A valine on one helix of the target, an MLLE-like domain-containing protein from Triticum, lies where two helices of a 93-residue minibinder come down on its surface.

Target sequence: MEDDPRQKFKEKAIDELSRLGFTGTEIVNAASIFAKAPEEMHMMLALPQNLRREYVKKTLGKLNSCTIILF

Starting binder: SDRDDQTRVGLLAALILFKSLEAIPEDVPDRERRRRIYRELRRRFRRDVRELERIRRRARRRGRDELADYVRFLIELIVDQFEEAAEEFLNAN

Backbone model:
């Protein structure tokens, strides 16, 4: 029998976002980021559980930051 | 509760989007092949979105308007993100 470990890992990441208390909107946005940058997903799951929520918050904030840094 | 149901539909929407974005190939130089792939990916995505539409309609019928509005918002969100990515694929190269 062959499980697809990549599919299981992705489902684990999405389930973890729900367990961490993120809203459905935040989960959708994180899923978009993780699909494009799987290393972010792997990092979140590699962190101790008590650090994962803050990591995801930082990850979600990166794409909304059109900041003064760009000038 | 409504909060739990919103999380549940968010999970479903996220899984639909994740699956659909992953299905987009990275490097397809033939333009006509890209167009065929784009149409098929969009067809599959819209099929999956119908499940969310059914949930939205059921919520409406039961008088749960806040949940129905939230599901409509989630549909719009994943449609926007999928179509942006799929159009980038179609127009690449």
């Amino acid at each position: 029998m062959e499980d697809d470990p990549r599919q299981k890992f992705k489902e684990k990441a999405i389930d973890e976002l729900s367990r961490l208390g993120f809203t459905g909107t935040e989960i959708v946005n994180a899923a978009s980021i993780f699909a494009k940058a799987p290393e972010e997903m792997h990092m979140m799951l590699a962190l101790p559980q008590n650090l994962r929520r803050e990591y995801v918050k930082k990850t979600l904030g990166k794409l909304n930051s059109c900041t003064i840094i760009l000038f | 509760s409504d909060r739990d149901d919103q999380t549940r539909v968010g999970l479903l929407a996220a899984l639909i989007l994740f699956k659909s974005l992953e299905a987009i190939p990275e490097d397809v130089p033939d333009r006509e092949r890209r167009r065929r792939i784009y149409r098929e990916l969009r067809r599959r995505f819209r099929r999956d979105v119908r499940e969310l539409e059914r949930i939205r309609r059921r919520a409406r019928r039961r008088g749960r308007d806040e949940l129905a509005d939230y599901v409509r918002f989630l549909i719009e969100l994943i449609v926007d993100q999928f179509e942006e990515a799929a159009e980038e694929f179609l127009n690449a190269n």

That valine, the target's Val28, meets Ala14 from the binder's first helix and Leu77 and Ile78 from its third. Each trial modifies the incumbent, the best design so far. All structures and binding changes described here are computed predictions, not measurements.

## Trial 1: positions 17 and 22

L17Q+E22D alters two first-helix residues: Leu17 rests on the target's Ser32, and Glu22 forms a salt bridge with its Lys10. With both substitutions, the modelled complex holds about as before, and neither is kept. Asp22 pairs with the target's Arg6 as well as Lys10, but Gln17 only grazes Val28, and the binder's Gln81 loses its hydrogen bond to Ser32. Gains and losses may cancel.

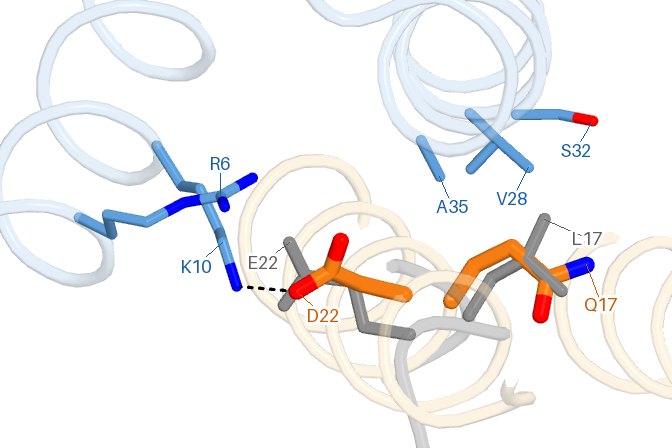
L17Q+E22D near the target's Arg6, Lys10, Val28 and Ser32, with old side chains gray, new ones orange and target residues blue. The close-ups each come from a single predicted structure, whose polar contacts are dashed; the text follows the consensus of the predictions, so the two can differ.

## Trial 2: position 18

F18Y adds a hydroxyl to a binder ring lodged among the target's Lys10, Ile14, Ala31, Phe34, Ala35 and Met41. The predicted hold on the target is essentially unchanged, and Phe18 stays. Tyrosine keeps all these neighbors except Met41, suggesting that the largely nonpolar pocket tolerates a hydroxyl without rewarding it.

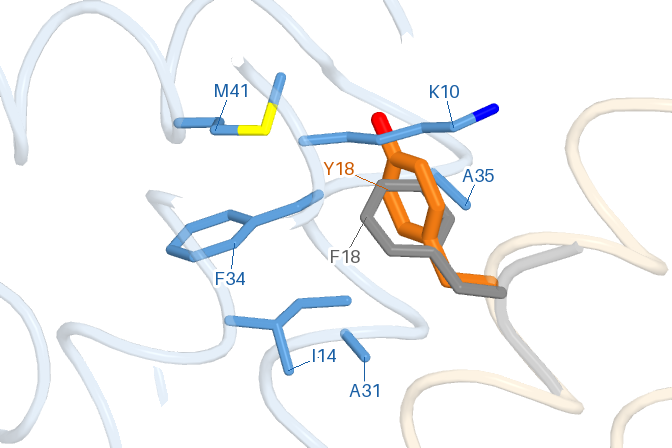
F18Y among the target's Lys10, Ile14, Ala31, Phe34, Ala35 and Met41.

## Trial 3: positions 17 and 53

L17V+E53R shortens the leucine lying against the target's Ser32 and reverses a second-helix charge that has no steady target contact. The variant is predicted to bind more strongly, and it becomes the incumbent. Val17 brushes the target's Val28, Ala31 and Ser32, while Arg53 finds no lasting partner. These contacts do not explain the gain, and neither substitution can be credited alone.

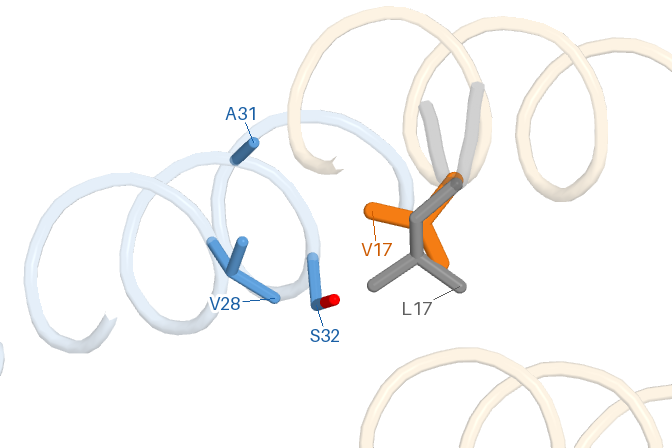
L17V beside the target's Val28, Ala31 and Ser32.

## Trial 4: position 81

Q81L replaces a third-helix glutamine that hydrogen-bonds to the target's Asn29 and Ser32. For predicted binding, the substitution is beneficial and is carried forward. Leu81 lies against Ser32, though the binder's Leu11 and Phe18 lose contact with the target's Ser18 and Ile14, respectively. Hydrogen bonds at an interface must repay the cost of shedding water, so a fitted nonpolar side chain may be the better bargain here.

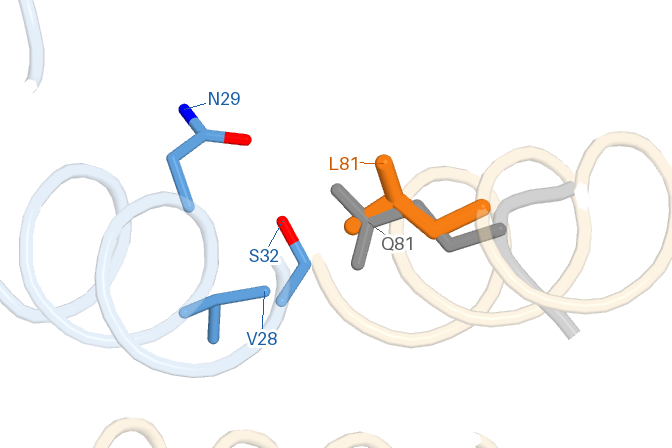
Q81L beside the target's Val28, Asn29 and Ser32.

## Trial 5: position 81

L81A cuts the leucine covering the target's Ser32 back to a methyl group. On this prediction, binding would be much weaker, so Leu81 remains. Alanine scarcely reaches Ser32. Being nonpolar is apparently not enough, since the side chain must also span the gap.

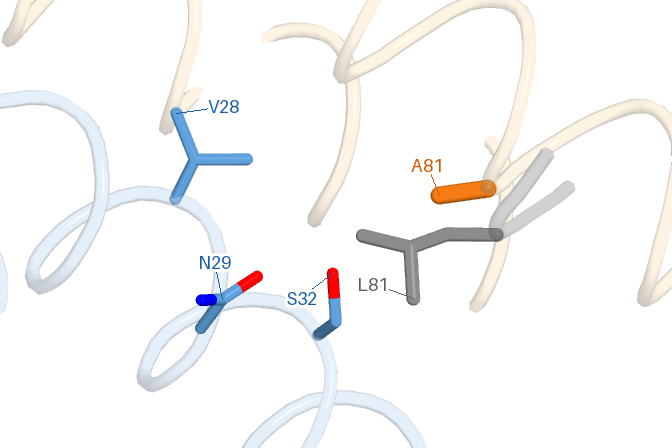
L81A opposite the target's Val28, Asn29 and Ser32.

## Trial 6: positions 18 and 81

F18K+L81W changes both the ring in the target's Phe34 and Met41 pocket and the leucine on its Ser32. Predicted binding worsens sharply, and the pair is discarded. The binder no longer has a reliable placement on the target. A charge in a nonpolar pocket could be responsible, as could an oversized tryptophan, and this trial cannot separate them.

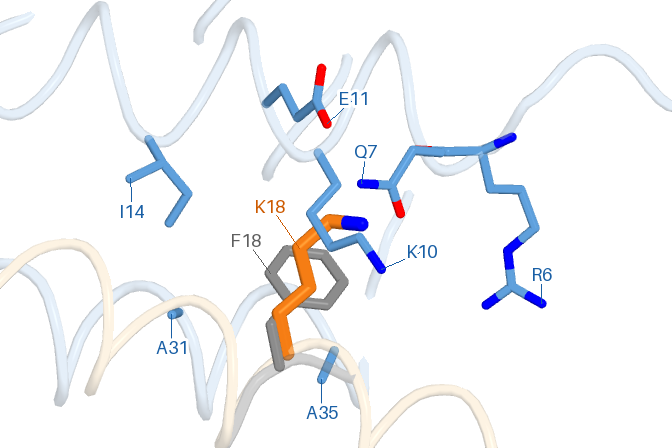
F18K, with the variant laid onto the earlier pose, near the target's Lys10, Ile14, Ala31 and Ala35.

## Trial 7: position 85

A85E puts an acid in place of a third-helix alanine that just reaches the target's Lys36. The computed complex stays about as stable, and Ala85 is retained. Glu85 also only skims Lys36, forming no salt bridge. Both charges probably remain content in water.

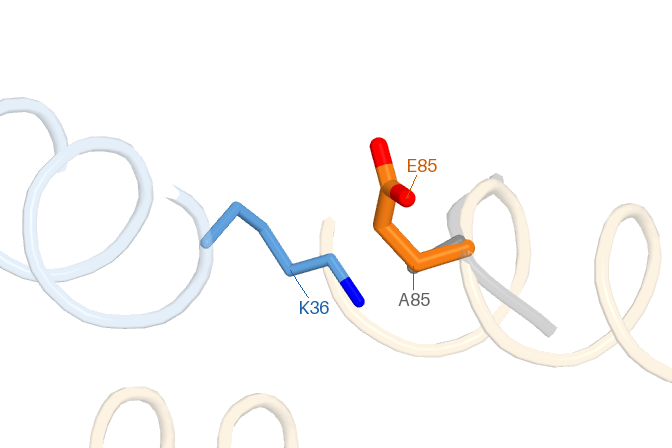
A85E near the target's Lys36.

## Trial 8: position 73

F73H exchanges the third-helix ring resting on the target's Thr25 for a smaller, polar one. This leaves the predicted grip tighter, and His73 joins the incumbent. It hydrogen-bonds to Thr25, while the binder's Tyr70 gives up its bond to that side chain and Leu77 moves into contact with it. Threonine offers both a hydroxyl and a methyl group, and this arrangement plausibly serves both.

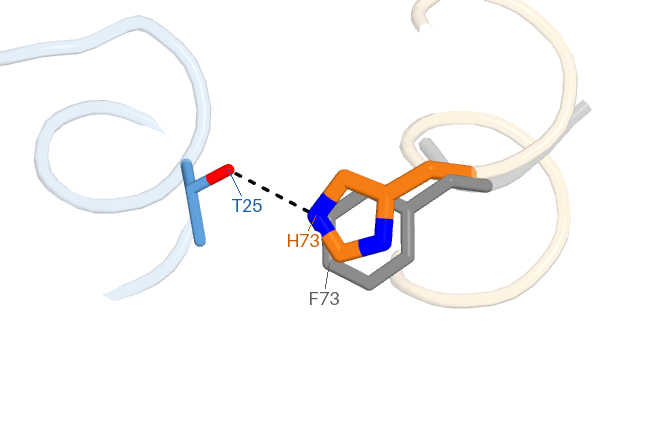
F73H beside the target's Thr25.

## Trial 9: position 21

L21K places a long, charged side chain where a first-helix leucine sits on the target's Ser32. The variant is expected to bind about as strongly, and Leu21 stays. Lys21 still lies along Ser32 and hydrogen-bonds to its side chain and backbone, while the backbones of binder residues 21 and 24 bond to the target's Lys36. The added bonds may merely offset the cost of taking polar groups out of water.

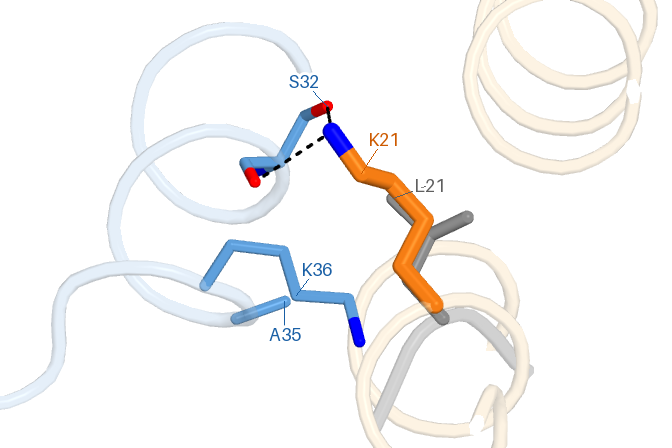
L21K beside the target's Ser32, Ala35 and Lys36.

## Trial 10: position 13

A13W greatly enlarges a first-helix alanine in light contact with the target's Val28. The substitution is highly detrimental to predicted binding and is dropped. No dependable bound arrangement emerges. The likely reason is that the binder's helix runs too close to the target to admit a tryptophan.

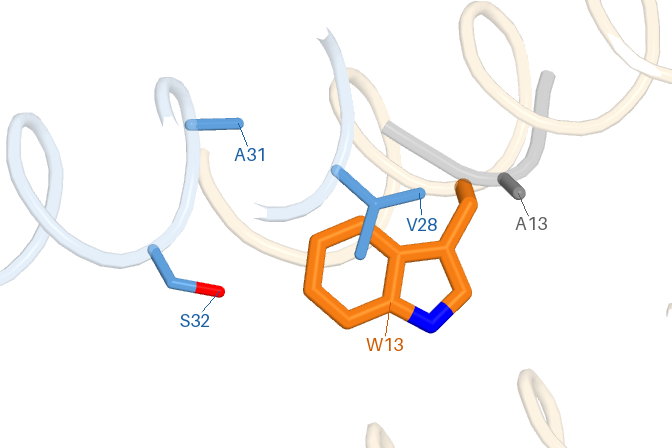
A13W near the target's Val28, Ala31 and Ser32.

## Trial 11: position 77

L77T shortens, and makes more polar, the leucine that covers the target's Thr25 and Val28. The prediction is for far weaker binding, so Leu77 is kept. Thr77 makes only glancing contact with Val28 and Asn29. The binder's Leu74 gains a contact with the target's Gly24, but Leu11 leaves the target's Ile27 and Tyr70 loses its bond to the Thr25 backbone. Leucine's nonpolar reach seems to seat this whole region.

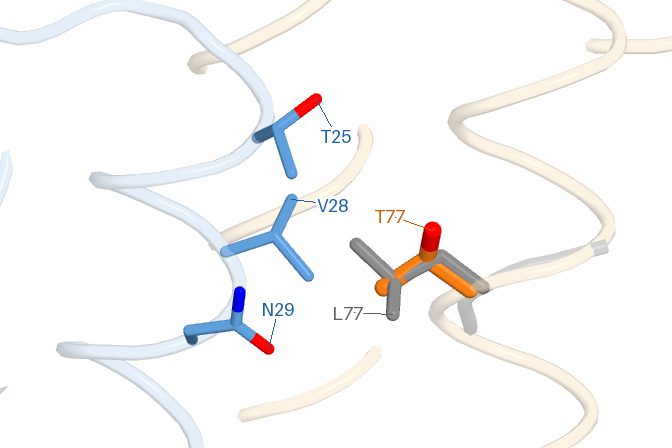
L77T opposite the target's Thr25, Val28 and Asn29.

## Trial 12: positions 70 and 77

Y70L+L77V replaces the tyrosine that hydrogen-bonds to the target's backbone at Gly24 and Thr25, together with the leucine over Thr25 and Val28. Modelled binding deteriorates greatly, and the incumbent stands. The variant cannot be placed on the target with confidence. Leucine lacks tyrosine's hydroxyl, and valine is as short as the threonine just tried, so either or both could be at fault.

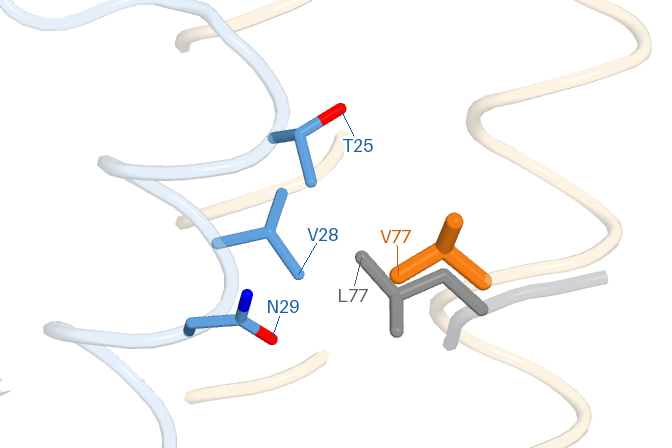
L77V near the target's Thr25, Val28 and Asn29.

## Trial 13: position 21

L21F sets an aromatic ring in place of the leucine on the target's Ser32. Owing to this substitution, the predicted complex weakens greatly, and it is not adopted. Phe21 touches the target's Ser32, Ala35 and Lys36, and the binder's Val17 also settles on Ser32, so lost contact is no explanation. Since leucine and lysine are both accommodated, a broad, rigid ring may fit less well than a flexible chain.

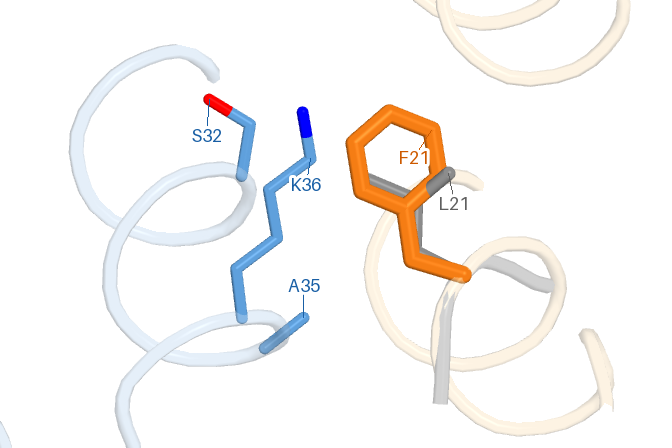
L21F against the target's Ser32, Ala35 and Lys36.

## Trial 14: position 15

L15R introduces a positive charge where a first-helix leucine leans on the target's Ile14. The binder's computed hold becomes tighter, and Arg15 is carried forward. It forms a salt bridge with the target's Asp15, although the binder's Ala14 loses touch with Ile14. A long basic side chain probably suits this border between nonpolar and acidic surface.

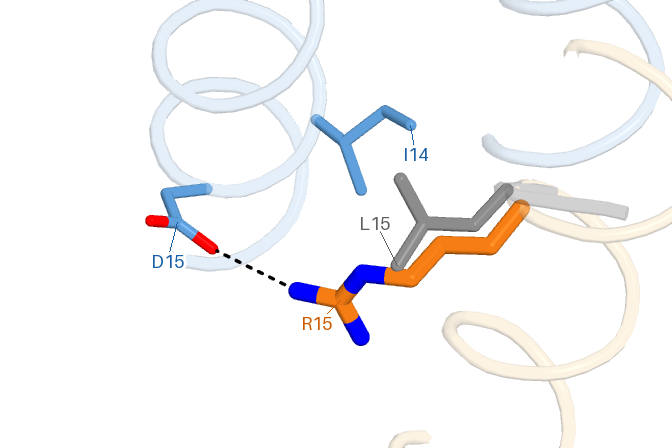
L15R beside the target's Ile14 and Asp15.

## Trial 15: position 6

Q6N trims one methylene from a binder glutamine that grazes the target's Gly24. The variant is expected to bind about as strongly, and Gln6 remains. Asn6 has no steady contact with the target, suggesting that the original touch contributes little.

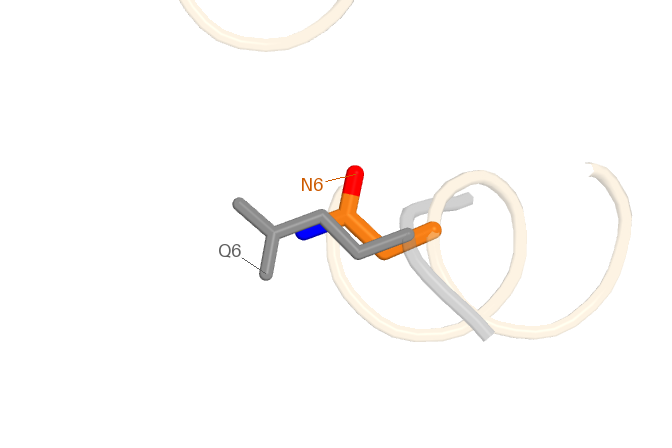
Q6N, with no target residue close enough to be drawn.

## Trial 16: position 11

L11M gives an unbranched side chain to a first-helix position touching the target's Ser18 and Ile27. In the model this benefits binding, and the variant becomes the incumbent. Met11 lies across the target's Ile14, Asp15 and Ser18, and the binder's Ala14 regains Ile14. Methionine's flexibility probably lets it follow the target helix closely. The gain comes even though the salt bridge from the binder's Arg15 disappears.

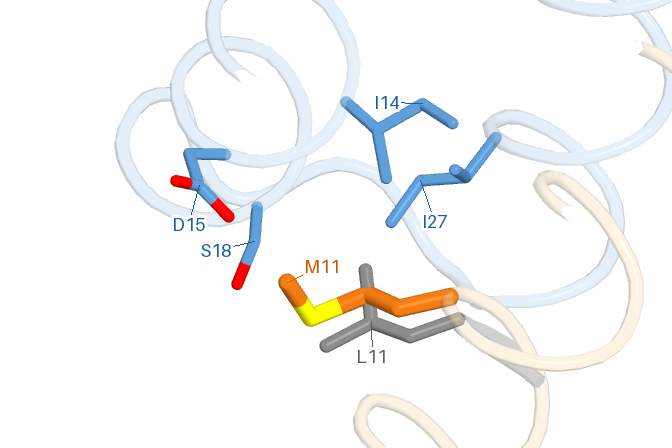
L11M near the target's Ile14, Asp15, Ser18 and Ile27.

## Trial 17: position 11

M11F substitutes a ring for the methionine stretched over the target's Ile14, Asp15 and Ser18. On this prediction, binding would be far weaker, so Met11 stays. Phe11 keeps Ile14 and Ser18, but the binder's Ala14 and Arg15 both lose Ile14, and Tyr70 loses a hydrogen bond to the target's Thr25. A stiff ring may prop the binder away where methionine, and to a lesser degree leucine, can settle in.

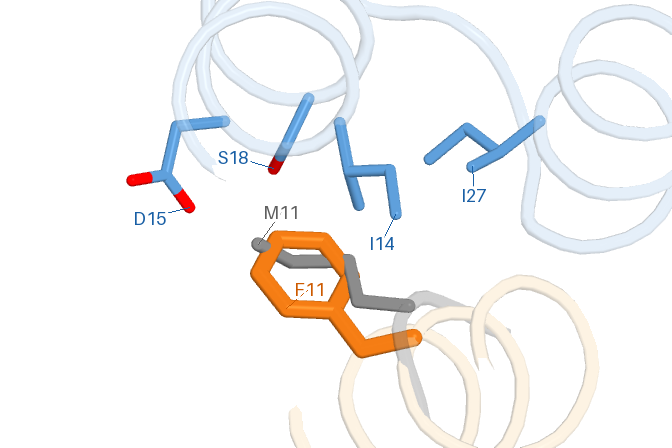
M11F near the target's Ile14, Asp15, Ser18 and Ile27.

## What the target asks of a binder

The best design overall carries L11M+L15R+L17V+E53R+F73H+Q81L. It is predicted to bind far better than the starting design, with a confidently modelled interface.

Final binder: SDRDDQTRVGMLAARIVFKSLEAIPEDVPDRERRRRIYRELRRRFRRDVRELRRIRRRARRRGRDELADYVRHLIELIVDLFEEAAEEFLNAN

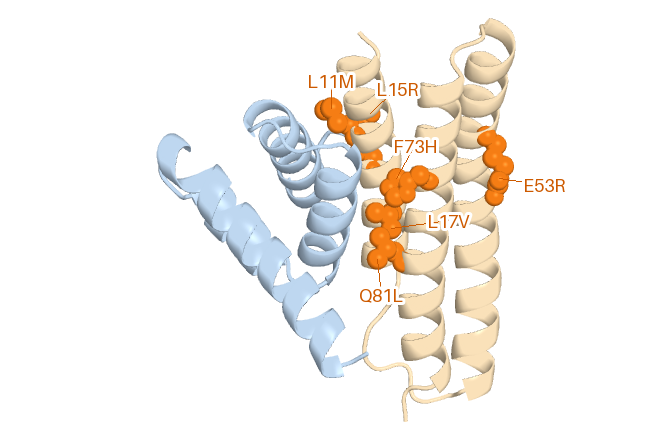
The final complex, with the target pale blue, the binder pale orange and side chains that differ from the start as orange spheres.

On the binder's first helix, the predictions favor flexible Met11 along the target's Ile14, Asp15 and Ser18, and an aromatic ring at position 18 in the pocket lined by Phe34 and Met41. Arginine is preferred to leucine at 15, though it ends up against the target's Ile14 without a salt bridge. Alanines at 13 and 14 sit close to the target's Val28, leucine or lysine serves at 21, and an acid at 22 pairs with the target's Lys10.

On the third helix, the favored design covers the target's Val28 with Leu77 and Ile78, and its Ser32 with Leu81. Tyr70 and His73 supply hydrogen bonds around the target's Gly24 and Thr25.

The predictions argue against large rings at binder positions 11, 13 and 21, and against short side chains at 77 and 81. Extra polar groups at 18, 21 or 85 bring no clear predicted gain, and close fit appears to matter more than added contacts.